The target is an XRE family transcriptional regulator from Burkholderiales.

Target sequence: MSRVSTPQVPKPEMPYPSLLGQVVKSERGHRGIDQASMAGFLGVSQSAYSRLESGDTTMNVWQLRLCATALGLSVSQLMAKVEVVARQIEGQGIEIVAERRTNPAAALIGLAILAAFLGS

Starting nanobody, numbered sequentially along its chain: QVQLVESGGGSVQPGGSLRLSCVVSGYTSSVLFTGWFRQVPGKGLEWVSGINPRNGISYYADSVKGRFTISQDNAKNTVYLQMNSLKPEDTAMYYCAAYGYSPSTRSYEWYWGKGTQVTVSS

This is the structural model for those sequences.
């Protein structure tokens, strides 16, 4: 095992809003629902919806309920799916955090690993 | 466990191109992400680019988008970084790194090569 003696190498991270957004994206894709349709259901622009899926903006509780409804799920069913994924990526050493930290590479690496897990 | 060997560094004038190679060996099936980091002496590491070996999707830092391209050849266990339109600020030691499982520590860890120097100057 080799490690550079000077690195402040970040542990991979997943901001929770990004995790939620990626699970919603995956569930939407499985159902063949495009972003425009989801945005219309939520009453936002498609670009605003895209930012909710990426986690660039944080989904509020009402938006969470609308997403679950559009997917044919209860809020509890959607959140159960999110938490299953959370446990799996934590097993891969990814730290779940409230929001992006000062090292943006950690979140990009976490996203890359999560996206491969979800098949995106 | 996982070993990485970089090559392809050197000196080039601004606007020039270089291609870095990283041969990854050992327990490569555990690797979730392979990428490039760079470091100017006295500065912290900067992430440059990465690729997920399972789906082939590539990622880039904003500072290199449009100029650098990461790719892989899984038959050779090799990851490449094509660097075009090089600038003096790209001068750094470039390290290949892989994020993979270590059975001895029972955790996912970064494995590092020894680095290859890239110098961009007139």
């Amino acid at each position: 095992m080799s490690r550079v003696s000077t690195p402040q190498v970040p542990k991979p991270e997943m901001p929770y809003p990004s995790l939620l957004g990626q699970v919603v994206k995956s569930e939407r894709g499985h159902r063949g629902i495009d972003q425009a349709s989801m945005a219309g259901f939520l009453g936002v622009s498609q670009s605003a919806y895209s930012r909710l899926e990426s986690g660039d903006t944080t989904m509020n509780v009402w938006q969470l309920r609308l997403c679950a409804t559009a997917l044919g799920l209860s809020v509890s069913q959607l959140m159960a799916k999110v938490e299953v994924v959370a446990r799996q990526i934590e097993g891969q050493g990814i730290e779940i955090v409230a929001e992006r930290r000062t090292n943006p590479a950690a979140a990009l690496i976490g996203l890359a690993i999560l996206a491969a897990f979800l098949g995106s | 466990q996982v070993q990485l060997v970089e090559s392809g560094g050197g000196s080039v004038q601004p606007g020039g191109s270089l291609r870095l190679s990283c041969v990854v060996s050992g327990y490569t099936s555990s690797v979730l992400f392979t990428g490039w980091f760079r470091q100017v002496p006295g500065k912290g590491l900067e992430w440059v680019s990465g690729i997920n070996p399972r789906n082939g999707i590539s990622y880039y830092a904003d500072s290199v988008k449009g100029r650098f391209t990461i790719s892989q050849d899984n038959a050779k266990n090799t990851v490449y970084l094509q660097m075009n339109s090089l600038k003096p600020e790209d001068t750094a030691m470039y390290y290949c790194a892989a994020y993979g499982y270590s059975p001895s520590t029972r955790s996912y860890e970064w494995y590092w090569g020894k680095g290859t120097q890239v110098t961009v100057s007139s």

All structures and outcomes here are computed, with nothing measured in a lab.

What happens when the binder takes F33R in CDR1 and Y111K in CDR3? It ranks worse and cannot be placed reliably on the target, so the start remains the working design. Binder F33 lies against target I109 and A112, while binder Y111 has no consistent partner. A charge probably suits that nonpolar patch poorly, though this round cannot separate the two replacements.

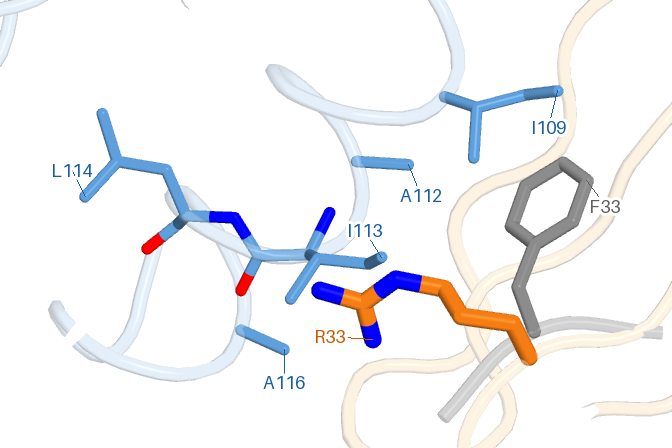
F33R is overlaid on the earlier pose, with the old side chain gray, the new one orange, and target I109, A112, I113, L114 and A116 blue. Each close-up shows one of several predicted models, with close polar atoms joined by dashes; the text follows the consensus of the predictions, so the two can differ.

How does F33V fare alongside Y99F and E109D in CDR3? Predicted affinity decreases, and the binding mode becomes uncertain. Valine offers less surface to target I109 and A112, and phenylalanine lacks the hydroxyl through which binder Y99 may hydrogen-bond to the target's Q92 backbone. Either loss could matter; binder E109 has no regular contact to lose.

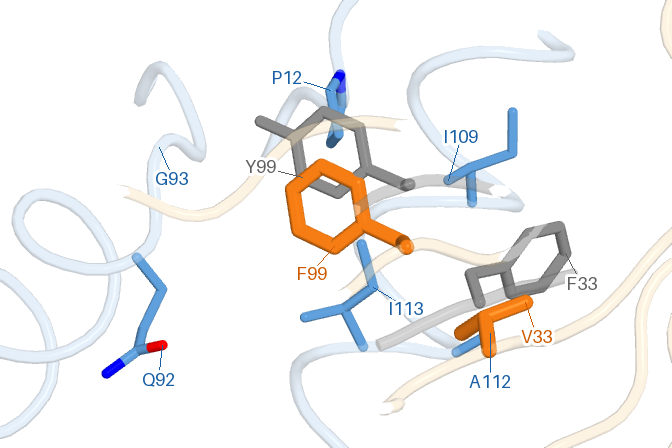
Y99F and F33V appear with target P12, Q92, G93, I109, A112 and I113.

What does I57K in CDR2 do alone? The variant ranks better and becomes the working design. A hydrophobic side chain gives way to a charged one, but neither engages the target consistently, so the contacts leave the gain unexplained.

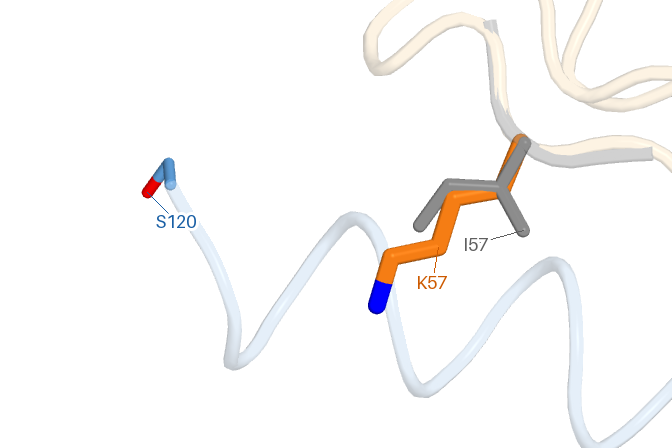
I57K is shown with target S120.

With K57 carried forward, what comes of N55K in CDR2 plus Y108L in CDR3? Predicted affinity decreases sharply, and no clear arrangement emerges. Binder N55 only grazes target A115 and A116, whereas binder Y108 rests on target G91 and Q92. The lost ring is the likelier cause, though the pair cannot establish that.

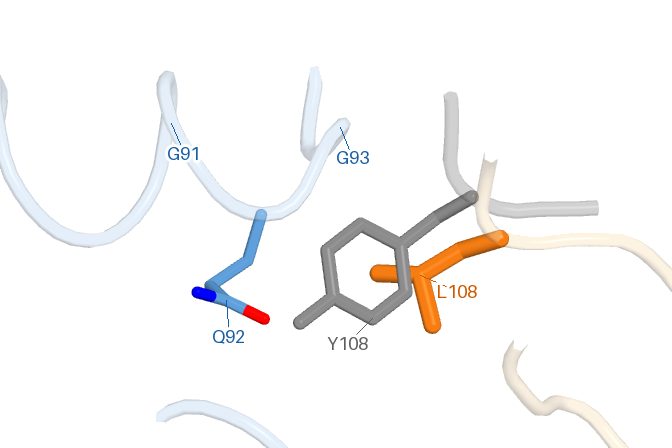
Y108L appears beside target G91, Q92 and G93.

Where do L32S, Y59F and Y99S, one in each CDR, leave the binder? It ranks far worse, with no dependable placement. In the working design, L32 meets target Q92 and I113, Y59 meets target A112, and Y99 touches target P12 and I113 besides making its hydrogen bond. Two small serines plausibly strip away too much of this packing, and the lost hydroxyl at 59 may contribute.

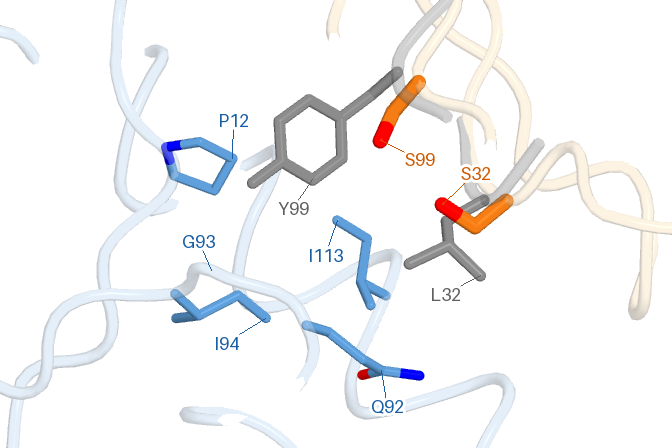
Y99S and L32S are overlaid on the earlier pose with target P12, Q92, G93, I94 and I113.

Does F33Y, a single added hydroxyl, change anything? Yes, predicted affinity decreases, and the pose is in doubt. The phenylalanine sits against the target's helical I109 and A112, where a hydroxyl may find neither room nor a hydrogen-bond partner.

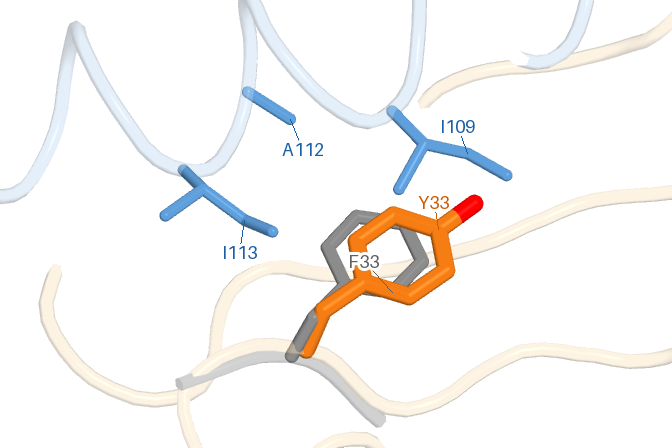
F33Y is drawn with target I109, A112 and I113.

What about P103S with S107K, both in CDR3? The pair ranks worse and leaves the complex poorly defined. Neither original residue has a lasting target contact, so the interface offers no direct explanation. Proline restricts the backbone, and removing it might loosen the loop.

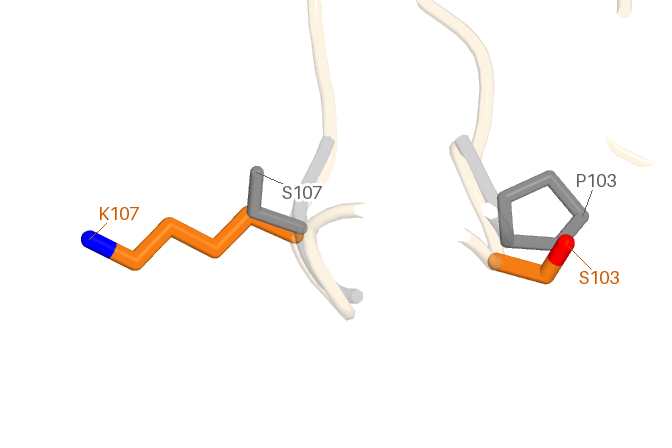
P103S and S107K are overlaid on the earlier pose, with no target residue near enough to draw.

How does Y108L behave by itself? It ranks far worse, again without a trustworthy pose, so this replacement suffices for a loss like the one seen alongside N55K. Target G91 has no side chain, and a flat ring probably covers the surface it forms with Q92 better than branched leucine can.

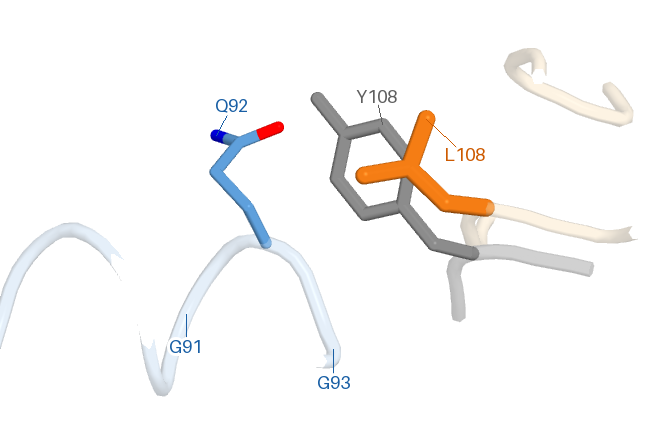
The lone Y108L replacement is shown with target G91, Q92 and G93.

And L32S on its own? Predicted affinity decreases, and the binder's position becomes unclear. Leucine reaches both Q92 and I113 of the target, and short, polar serine likely cannot fill the space between them.

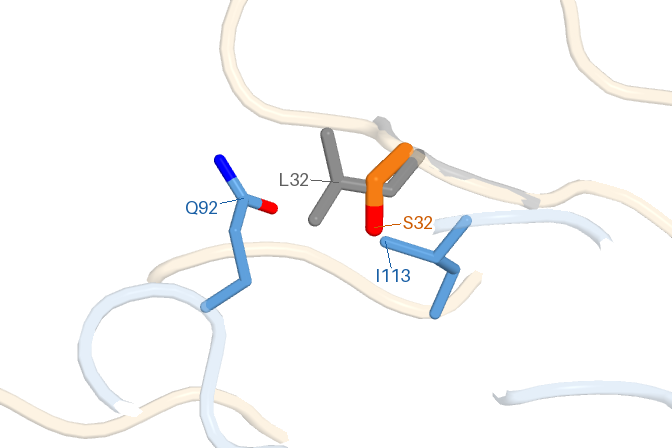
L32S appears with target Q92 and I113.

What follows when L32D joins F33Y and Y108L? The design ranks far worse and has no convincing fit to the target. Two of these replacements already lose individually. Aspartate beside the nonpolar target I113 may add a penalty, but its share is unknown.

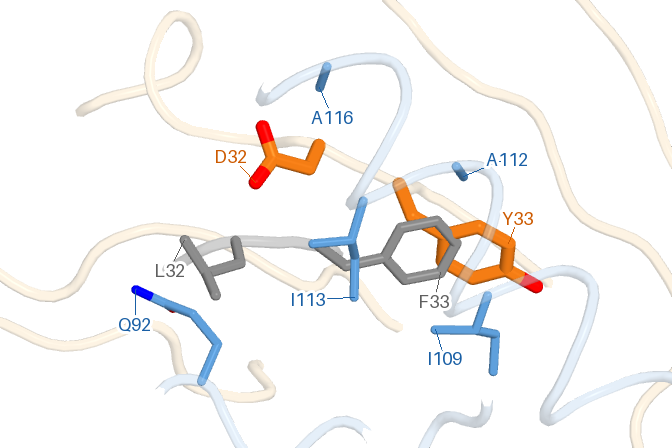
F33Y and L32D are drawn with target Q92, I109, A112, I113 and A116.

How does the binder respond to N52V and R54K in CDR2? Predicted affinity increases greatly, and both enter the working design. Position 52 trades a hydrogen bond to the target's A112 backbone for nonpolar contact with the same residue. Binder K54 brushes target A116 and F117, where arginine brushed only A116. Elsewhere, binder Y59 gains target L108 and binder Y95 gains target R3. Valine may suit this hydrophobic helix better than asparagine, though the credit belongs to the pair.

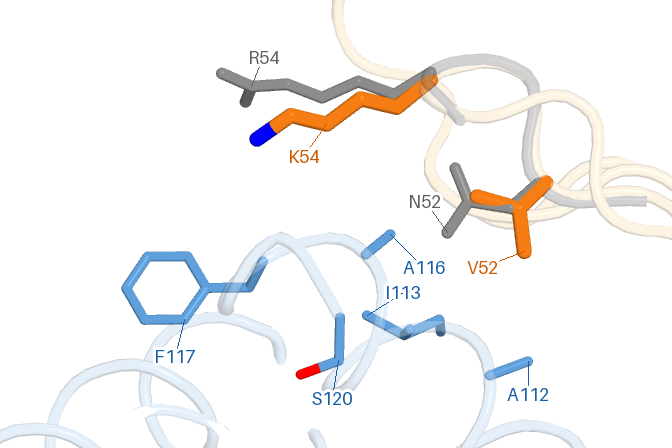
N52V and R54K appear with target A112, I113, A116, F117 and S120.

From this new base, what do Y59V and Y99K bring? A large decrease in predicted affinity, with no reliable pose. Binder Y59 covers target L108 and A112, while binder Y99 lies against target P12 and I113 and hydrogen-bonds to the backbone of target Q92 and G93. A flexible, charged lysine probably cannot fill both roles, and valine shortens the reach at 59.

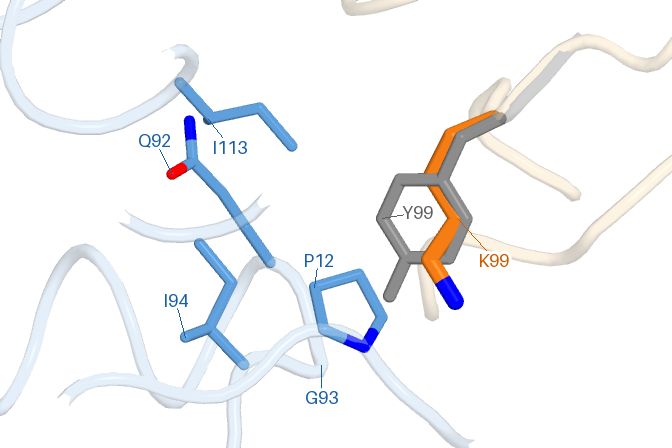
Y99K is overlaid on the earlier pose with target P12, Q92, G93, I94 and I113.

What if CDR3 takes Y99V and W110F instead? This variant ranks far worse, and its placement is uncertain. Valine has neither tyrosine's reach nor its hydroxyl, and phenylalanine offers less surface than binder W110 does to target V9 and I109. Every round replacing Y99 so far has lost, which points to that residue without isolating it.

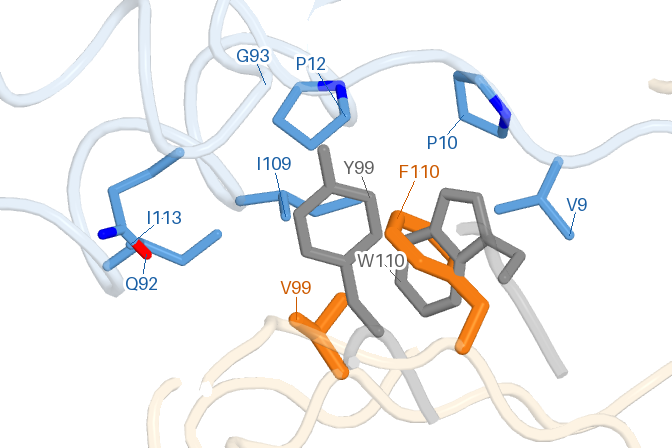
W110F and Y99V are shown with target V9, P10, P12, Q92, G93, I109 and I113.

Does V31I in CDR1 move the ranking? It stays about level, and the working design keeps valine. Neither side chain holds a contact with the target. Binder Y95 loses touch with target R3, suggesting that this contact matters little.

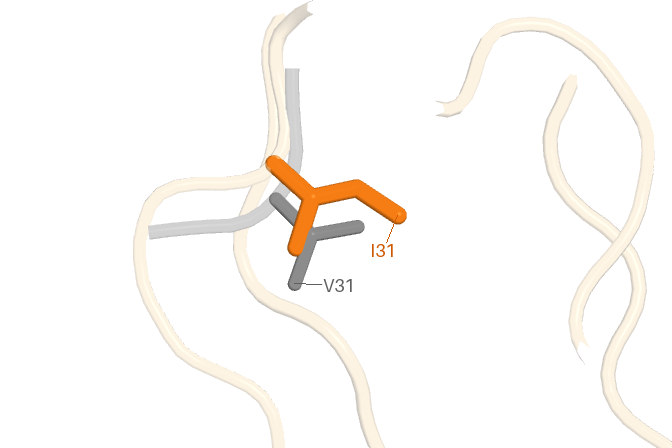
V31I is shown with no target residue close enough to draw.

What is the effect of pairing F33S with Y59M? Predicted affinity decreases. Binder F33 by now contacts target I109, A112 and I113, but serine only skims the two isoleucines. Methionine keeps target L108 and A112 and adds I109, which binder W47 also picks up. Meanwhile, binder Y99 loses target I113 and binder Y95 loses target R3. The added contacts apparently do not make up for the missing rings.

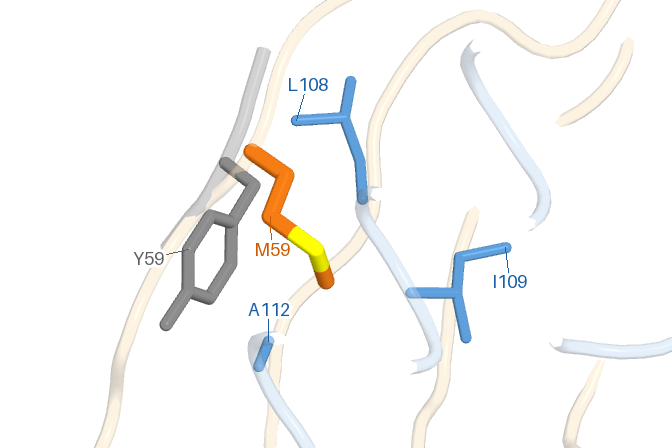
Y59M appears with target L108, I109 and A112.

How do S58A and Y59L in CDR2 fare with W110Y in CDR3? The trio ranks better and is carried into the working design. Position 58 still has no regular partner. At 59, leucine keeps target A112 and exchanges L108 for I109; at 110, tyrosine keeps target V9 and exchanges I109 for P12.

Other contacts shift too. Binder W47 moves from target L108 to I109, binder N55 settles against target A116, and binder Y99 gains target K11, while binder F33 and Y95 lose target A112 and R3 respectively. The new side chains may fit the target's helix and N-terminal loop better together, but none can be credited alone.

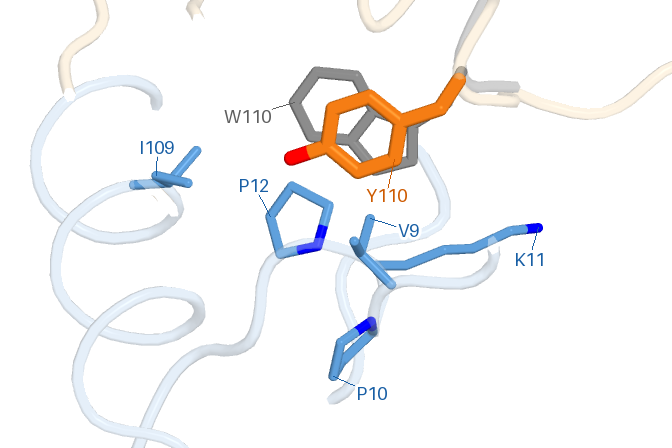
W110Y is drawn with target V9, P10, K11, P12 and I109.

What results from L59P with Y108R? Predicted affinity decreases steeply, and neither is kept. Proline retains target A112 but loses I109, and may strain the binder's backbone. Arginine hydrogen-bonds to target Q92, including its backbone, but gives up tyrosine's packing against target G91 and Q92 and a backbone hydrogen bond with target K11. Binder Y99 also loses its bond to target Q92. Although binder W47, V52 and K57 gain target L108, I113 and A112 respectively, the new contacts seem not to replace the old ones.

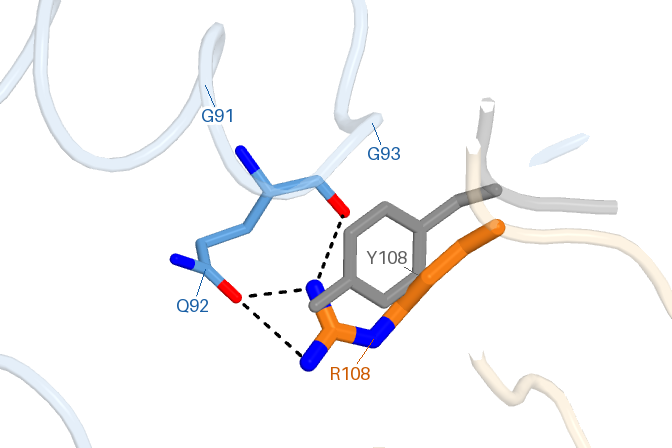
Y108R appears with target G91, Q92 and G93.

The best design overall carries N52V, R54K, I57K, S58A, Y59L and W110Y. It ranks far better than the start, and its interface is predicted with moderate confidence.

Final sequence: QVQLVESGGGSVQPGGSLRLSCVVSGYTSSVLFTGWFRQVPGKGLEWVSGIVPKNGKALYADSVKGRFTISQDNAKNTVYLQMNSLKPEDTAMYYCAAYGYSPSTRSYEYYWGKGTQVTVSS

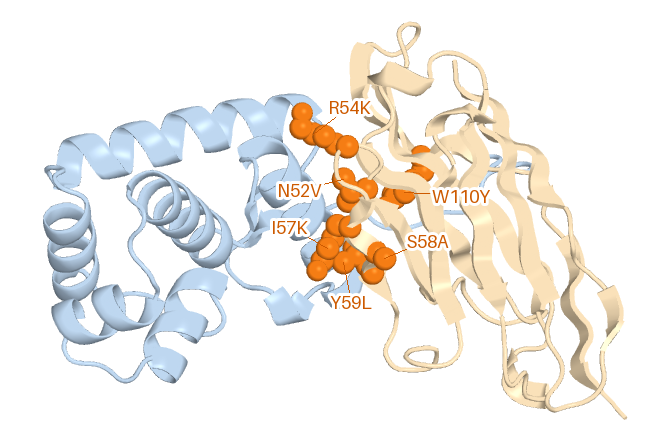
The whole final complex shows the target in pale blue and the binder in pale orange, with side chains that differ from the start as orange spheres.

The predictions favor a binder that covers the target's nonpolar helix from A105 to A116, its G91 to G93 segment, and its loop from P7 to P12. Against the helix, they favor hydrophobic binder residues: L32 and F33, each supported by a single replacement, and V52 and L59, which arrive in groups. In CDR3 they favor aromatic rings, with Y108 over target G91 and Q92, Y99 bonding to the backbone of target Q92 and G93, and Y110 against target V9 and P12. The binder's framework residues F37, L45, W47 and W112 complete the modelled interface but are untested, and its K57 helps for no visible reason.

The predictions disfavor serine at binder position 32, tyrosine at 33 and, especially, leucine at 108. Less directly, the grouped replacements warn against small or charged residues at 32 and 33, against arginine at 108, and against giving up Y99.